# Side-chain swaps in a minibinder against a DUF937 protein

The target was a DUF937 domain-containing protein from Prolixibacteraceae, possibly a single domain of it.

Target sequence: MIDEFLNTIKGELGEKLLSQLNVPSDKLEGLTSTAATTVKEGIAEKLQSGKINDILGLLGQGGASSAFAGSLTNNMIGNFVSKLGLSKEMSGSIATVAVPFIIGKLKDFADRKGKNNAEGLTDLLGDVVKGSLKDKLLGGLGKKLGF

Starting binder: DDLEIVFKILSSKSFKSRVKKALKLRKKQKSGTITKGEEKELKKTQQELKAILFIIYNFFIQSEDDFEKVIKFLQ

Modelled complex:
């Protein structure tokens, strides 16, 4: 699940920020936590607005070059400024390192699940009508609510 | 928290609209009145719903207990 993954990511991102940008070690938790939260919130917003293909583009070949990755960078800069009080210049330097790093780790995470592109992720859906996900997620809903 | 975000997604107009579309088209498929274009639309909508649920499970669910709460919400 992603929380264990996000905790691992934060440690590795912290090491990268320390080594590449000389970020003081006492600032790393705030920066890495804000960076991880920014990405989760971006994915959540895309799901709420129905833009699943933007997320699939992020996890597929588009990756860090996608428009969604660009919006994550801008949002992360804003969060560093507003939540941590960083300058725009410092926030930009950190976000430019952090966003590609986090996206790369998300793609690696999707690869470990055997699905590393948009088509691969949608292939899991080919089995939902036939498999346990439908029976657990959709089949029980009607019975619980008395449909 | 993450569960609150999940419930916002599942309650969103876009998610509900996809569920409604899938249910309507499944009814046509079962009754044999579905067109070729509608069957393509059903498959696309089902794939999108599965991707959404997969991302929710892997990116926002922290425990099996939280997953069971999501299943209850959808039931």

All structures and outcomes here were computed, and none was tested in the laboratory.

Round 1. Methionine went in place of binder Tyr57, a helix 3 residue that grazed target Met1. Predicted binding was weaker than for the starting design, which remained the running best. The methionine only brushed target Leu125, Val129 and Leu137; a flexible chain may have filled this space less well than a ring.

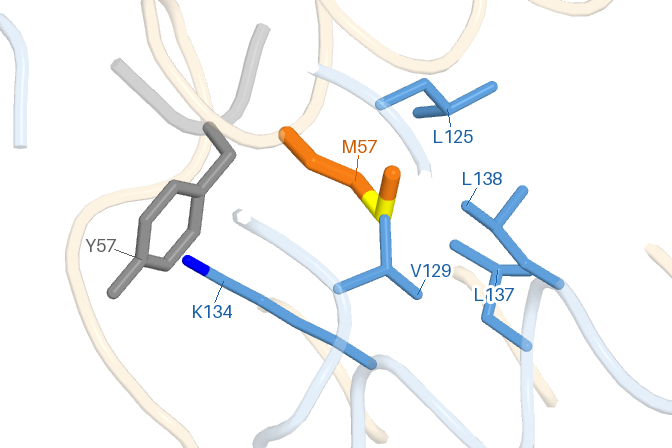
Methionine in place of Tyr57 near target Leu125, Val129 and Leu137, with the old side chain gray, the new one orange and target residues blue. Only one of the repeated predictions is pictured each time, with dashes for its possible hydrogen bonds; the text goes by what most predictions agree on, which may be fewer bonds.

Round 2. Binder Asp2, in helix 1, formed a salt bridge with target Lys40 while lying near the like charge of target Asp3. Threonine in its place was predicted to impair binding and was dropped. It made no lasting contact, and binder Ser14 lost its hydrogen bond to target Gln48. The salt bridge apparently outweighed the nearby repulsion.

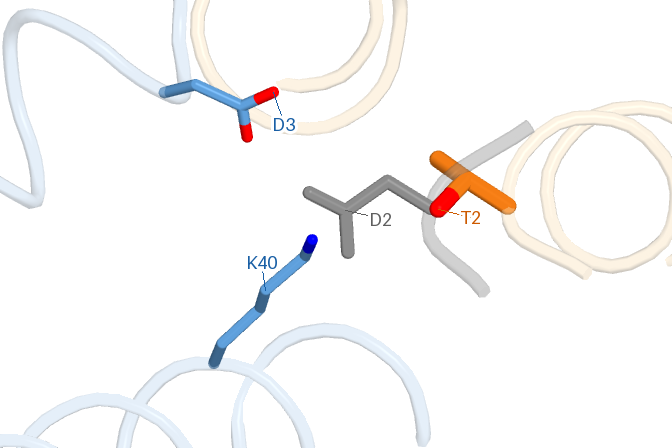
Threonine in place of Asp2, with target Asp3 and Lys40.

Round 3. Proline was tried in place of binder Ser14, which hydrogen-bonded from helix 2 to the backbone of target Gln48 and Gly50. The swap was predicted to be advantageous and gave a new running best. Proline packed against target Ser49 and Gly50, although binder Ile55 lost touch with target Leu47. Its rigid ring may have steadied the start of the helix, where proline is readily accommodated.

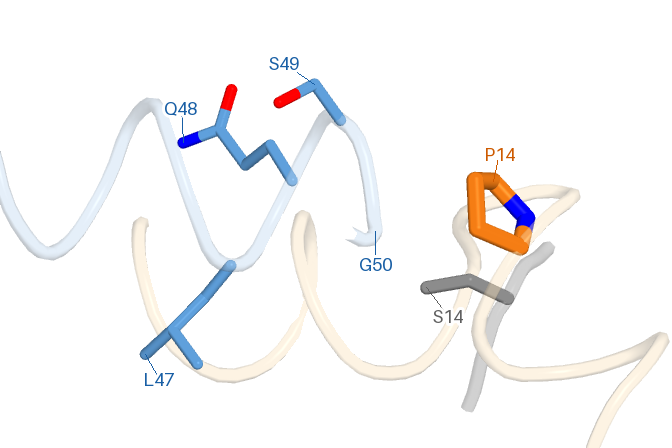
Proline in place of Ser14, with target Leu47, Gln48, Ser49 and Gly50.

Round 4. In helix 4, leucine went in place of binder Glu64, which rested against target Leu133. Predicted binding was about the same, so glutamate stayed. Leucine kept that contact, and gains elsewhere, including binder Phe67 against target Leu137, brought no net benefit.

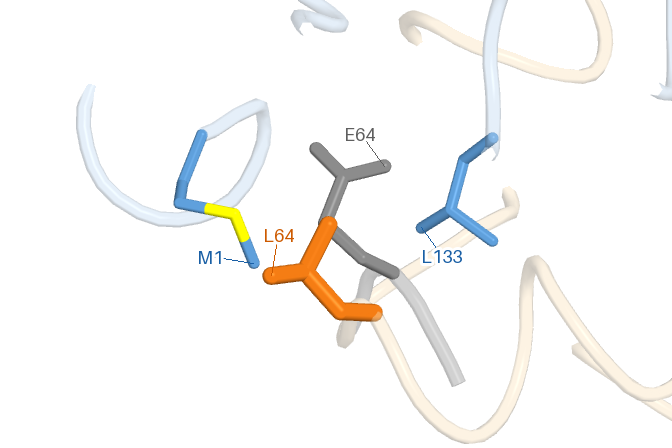
Leucine in place of Glu64, with target Met1 and Leu133.

Round 5. Binder Arg18, in helix 2, donated a hydrogen bond to the backbone of target Gly50. With aspartate in its place, the design was predicted to bind more weakly and was set aside. Aspartate found no steady partner, probably because it is short and cannot donate to a backbone carbonyl. Added packing against target Leu47 and Gln48 elsewhere did not compensate.

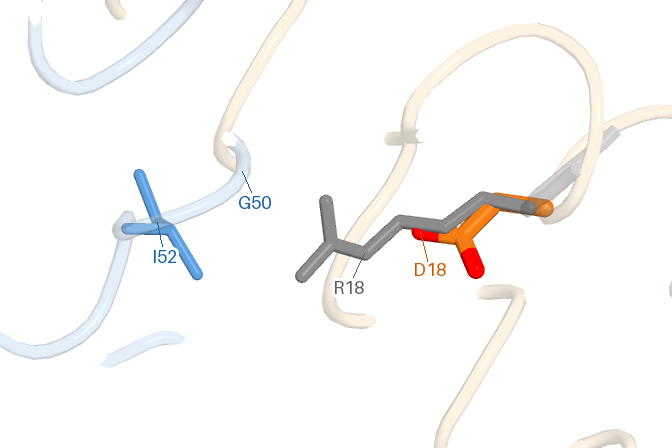
Aspartate in place of Arg18, with target Gly50 and Ile52.

Round 6. Tyrosine went in place of binder Phe54, whose ring lay against target Leu121, Leu124 and Leu125 from helix 3. This was predicted to be tolerated, without displacing the running best. Tyrosine kept those neighbors and added target Val128, suggesting that the shared ring mattered more than the hydroxyl.

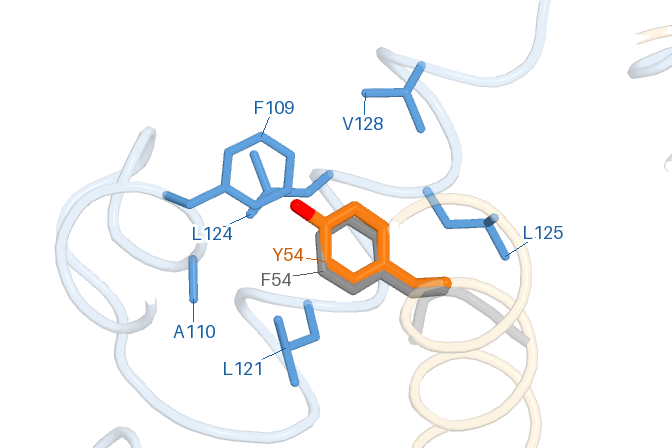
Tyrosine in place of Phe54, with target Leu121, Leu124, Leu125 and Val128.

Round 7. Binder Leu23, in helix 2, packed against target Lys144 and Leu145. Methionine in its place left predicted binding essentially unchanged and was not kept. It only skimmed those residues, and binder Arg26 lost contact with target Leu145, so close packing here seemed dispensable.

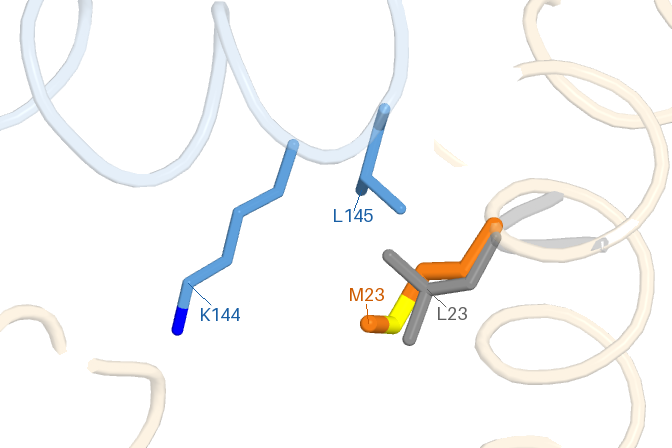
Methionine in place of Leu23, with target Lys144 and Leu145.

Round 8. Alanine was put in place of binder Phe59, a helix 3 residue touching target Ile43 and Leu106. The swap was predicted to be tolerated, though phenylalanine was retained. Alanine touched target Ile2 instead, while binder Ile55 regained target Leu47 and binder Glu48 hydrogen-bonded to target Asn53. These adjustments may have offset the missing ring.

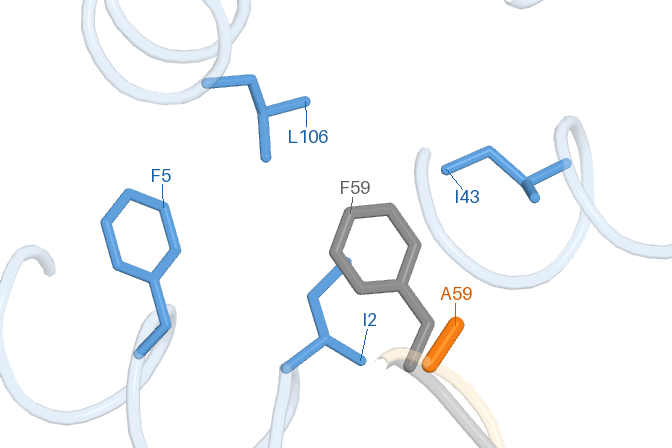
Alanine in place of Phe59, with target Ile2, Phe5, Ile43 and Leu106.

Round 9. Phenylalanine went in place of binder Gln62, a loop residue lightly touching target Ile2, Asp3 and Lys40. It was predicted to destabilize the complex and was discarded. The ring did pack against target Ile2, Asp3 and Leu6, but covering a charged aspartate with a nonpolar group may have cost more than the packing returned.

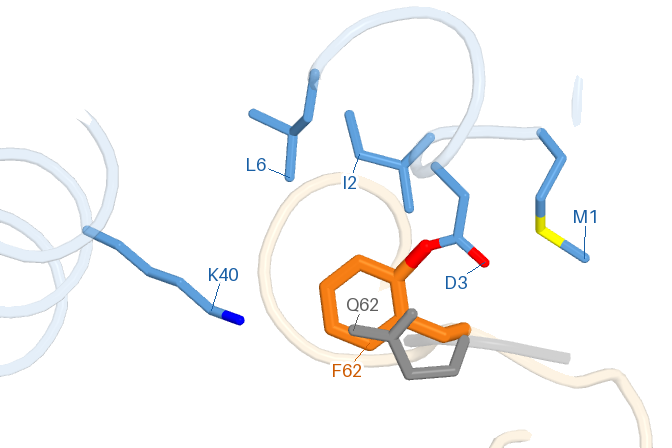
Phenylalanine in place of Gln62, with target Ile2, Asp3, Leu6 and Lys40.

Round 10. Binder Lys8, in helix 1, leaned on target Gln48. Arginine in its place made no appreciable difference to predicted binding, and lysine stayed. Arginine met Gln48 only glancingly, which suggested that little depended on this contact.

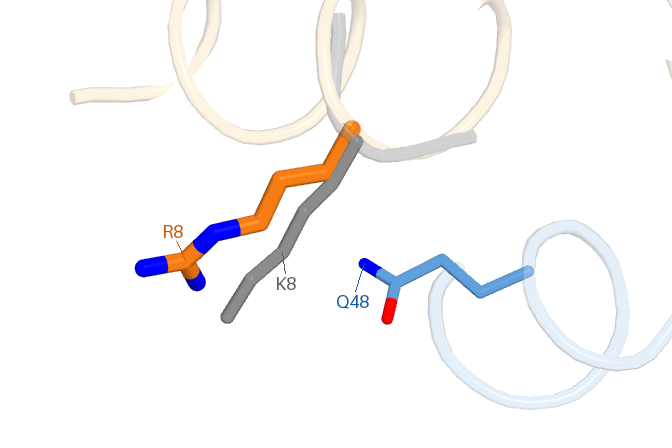
Arginine in place of Lys8, with target Gln48.

Round 11. Histidine was tried in place of binder Ser12, a loop residue just reaching target Leu47 and Gln48. The swap was predicted to be severely damaging and was rejected. No reliable bound arrangement emerged, so its contacts were unknown. The bulkier ring may have crowded the target or disturbed the turn between binder helices 1 and 2.

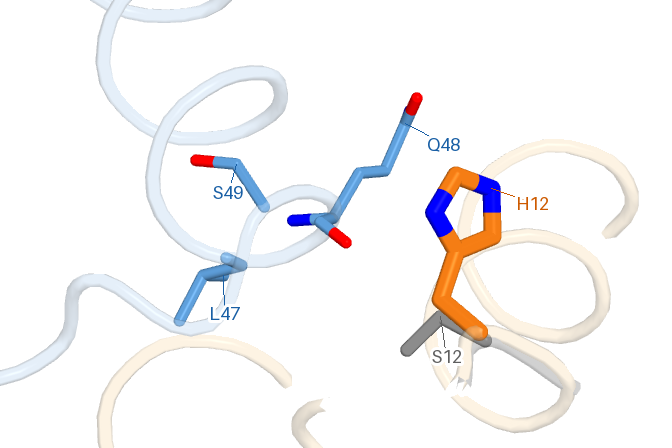
Histidine in place of Ser12, laid onto the earlier design's pose, with target Leu47, Gln48 and Ser49.

Round 12. Leucine went in place of binder Asn58, which lay against target Phe109 from helix 3. Predicted binding was stronger, and this design became the running best. Leucine touched both target Phe5 and Phe109, aromatic surroundings that probably suited a hydrocarbon better than a polar amide. Binder Glu48, Ala51 and Tyr57 also gained contacts with target Asn53, Leu56 and Ile2, respectively.

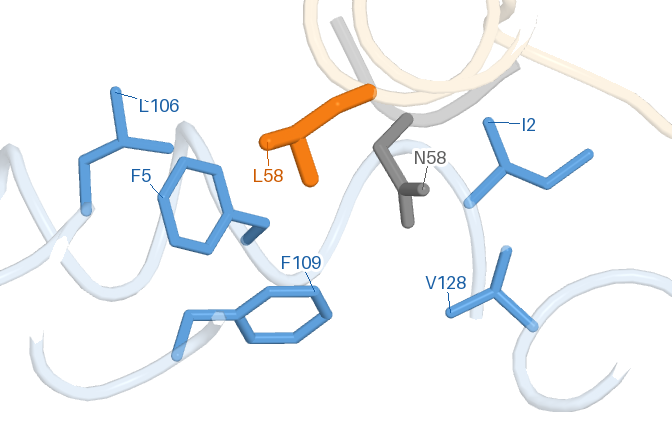
Leucine in place of Asn58, with target Ile2, Phe5, Leu106 and Phe109.

Round 13. The binder's terminal Gln75 made faint contact with target Lys136, Gly140 and Lys144. Tyrosine in its place was predicted to be neutral and was not carried forward. It packed against target Gly140 and Leu141 and hydrogen-bonded to the latter's backbone, but binder Ile71 lost target Lys136. New contacts at a mobile chain end may have been worth little.

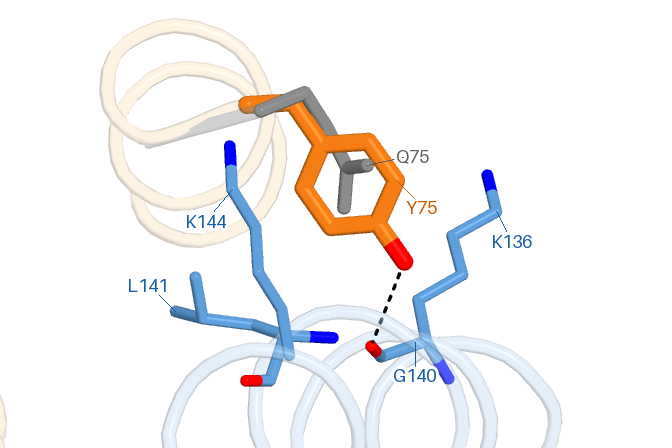
Tyrosine in place of Gln75, with target Lys136, Gly140, Leu141 and Lys144.

Round 14. Valine went in place of binder Phe60, which packed from the end of helix 3 against target Lys40, Ile43 and Ala44. This was predicted to impair binding greatly, and phenylalanine stayed. The variant could not be placed on the target with confidence. Valine was probably too short to cover the surface the ring had spanned.

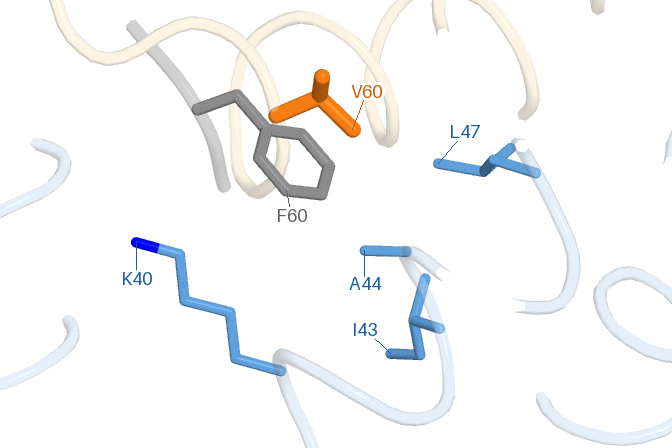
Valine in place of Phe60, with target Lys40, Ile43, Ala44 and Leu47.

Round 15. Binder Ala51, midway along helix 3, sat against target Ile52 and Leu56. With proline in its place, predicted binding was far weaker, and the swap was dropped. No trustworthy complex was obtained. Proline lacks the backbone hydrogen that a continuing helix needs, so it likely distorted the helix carrying much of the interface.

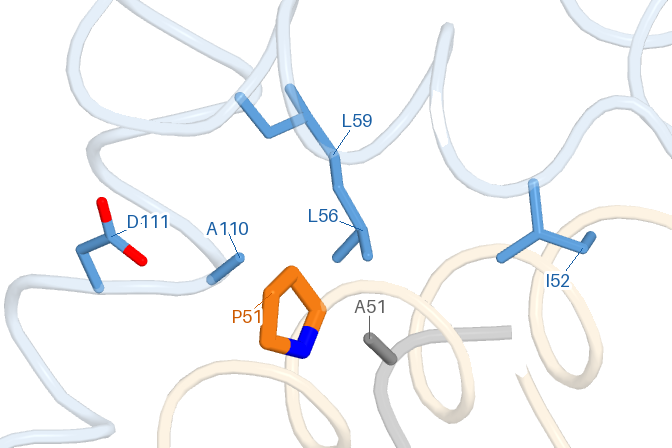
Proline in place of Ala51, with target Ile52, Leu56 and Leu59.

Round 16. Tryptophan was tried in place of binder Leu58, then touching target Phe5 and Phe109. It was predicted to be tolerated but no better, so leucine remained. Tryptophan reached target Met1, Ile2, Leu106 and Phe109 and made a backbone hydrogen bond with Ile2, while binder Glu48, Ala51 and Phe54 lost contacts. The site seemed to favor nonpolar character without rewarding extra bulk.

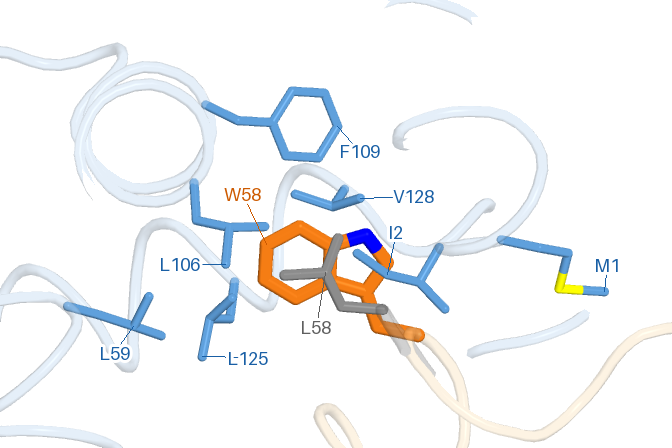
Tryptophan in place of Leu58, with target Met1, Ile2, Leu106 and Phe109.

Round 17. In helix 3, valine went in place of binder Ile55, which packed against target Leu47 and the target's own Ile55. Predicted binding held level, and the running best stood. Valine kept both contacts, so the smaller branched chain apparently sufficed.

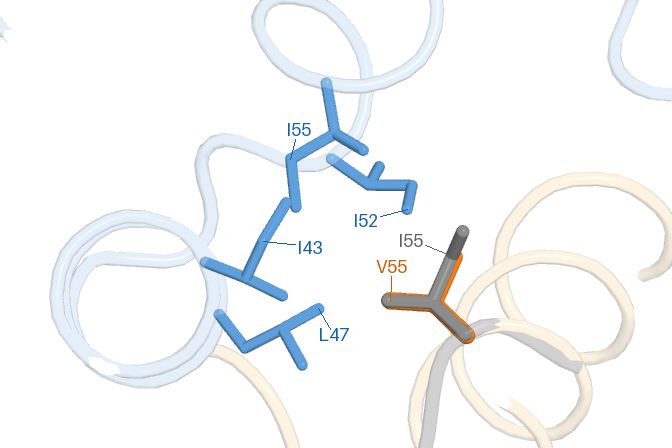
Valine in place of binder Ile55, with target Ile43, Leu47, Ile52 and Ile55.

Round 18. Binder Glu64 still lay against target Leu133 when asparagine was put in its place. The swap was predicted to be neutral and was not adopted. Asparagine kept the contact, as leucine had, implying little preference for charge or polarity here.

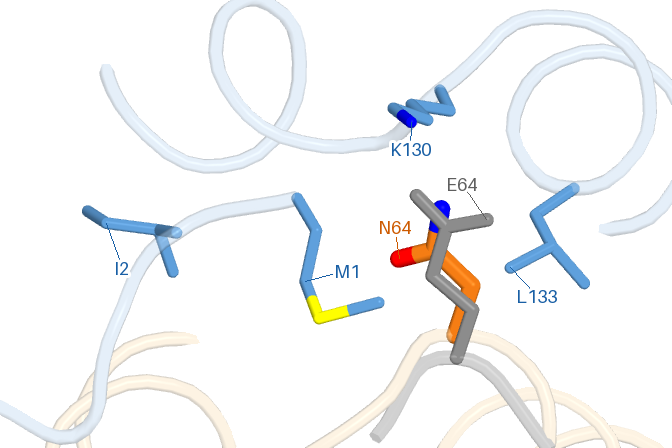
Asparagine in place of Glu64, with target Lys130 and Leu133.

Round 19. Glutamate went in place of binder Tyr57, which now packed against target Ile2, Val128 and Val129 and hydrogen-bonded to the Val128 backbone. The variant was predicted to bind more weakly and was not kept. Glutamate hydrogen-bonded to target Ser132 and touched target Leu133 instead, while binder Phe54 and Leu58 lost target Phe109 and Phe5, respectively. Like methionine, it probably could not replace the ring's broad packing.

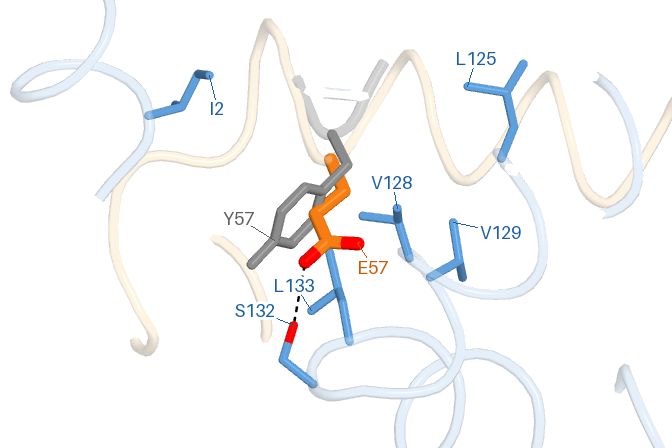
Glutamate in place of Tyr57, with target Ile2, Val128, Val129, Ser132 and Leu133.

The best design overall came from round 12, with proline in place of Ser14 and leucine in place of Asn58. It was predicted to bind far more tightly than the starting design, with a confidently modelled interface.

Final binder: DDLEIVFKILSSKPFKSRVKKALKLRKKQKSGTITKGEEKELKKTQQELKAILFIIYLFFIQSEDDFEKVIKFLQ

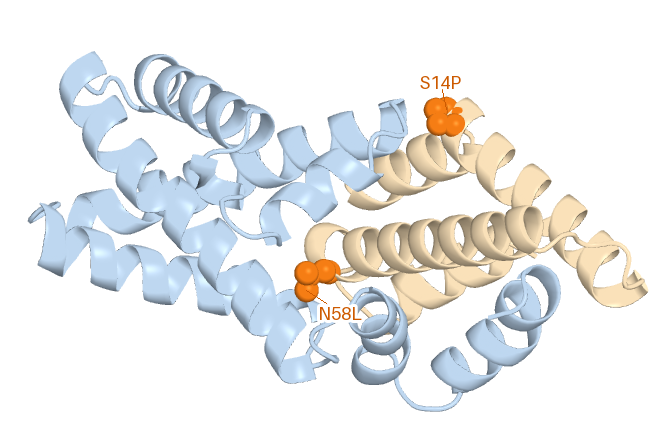
The final complex, with the target pale blue, the binder pale orange and the side chains that differ from the start as orange spheres.

The predictions favored a largely nonpolar face on binder helix 3: Phe60 against target Lys40, Ile43 and Ala44, Tyr57 against target Val128 and Val129, and leucine or tryptophan at 58 beside target Phe109. Binder position 54 accepted phenylalanine or tyrosine, and 55 isoleucine or valine. Around that core, they favored binder Pro14 and Arg18 by target Gly50, and binder Asp2 paired with target Lys40. Binder positions 8, 23, 59, 64 and 75 accepted the alternatives tried, without gain.

The largest predicted losses came from histidine at binder position 12, proline at 51 and valine at 60, which argued for keeping the first small, the helix unbroken and the last ring in place. The predictions also disfavored removing the ring at 57, the acid at 2 or the hydrogen-bond donor at 18, and placing phenylalanine at 62 beside target Asp3.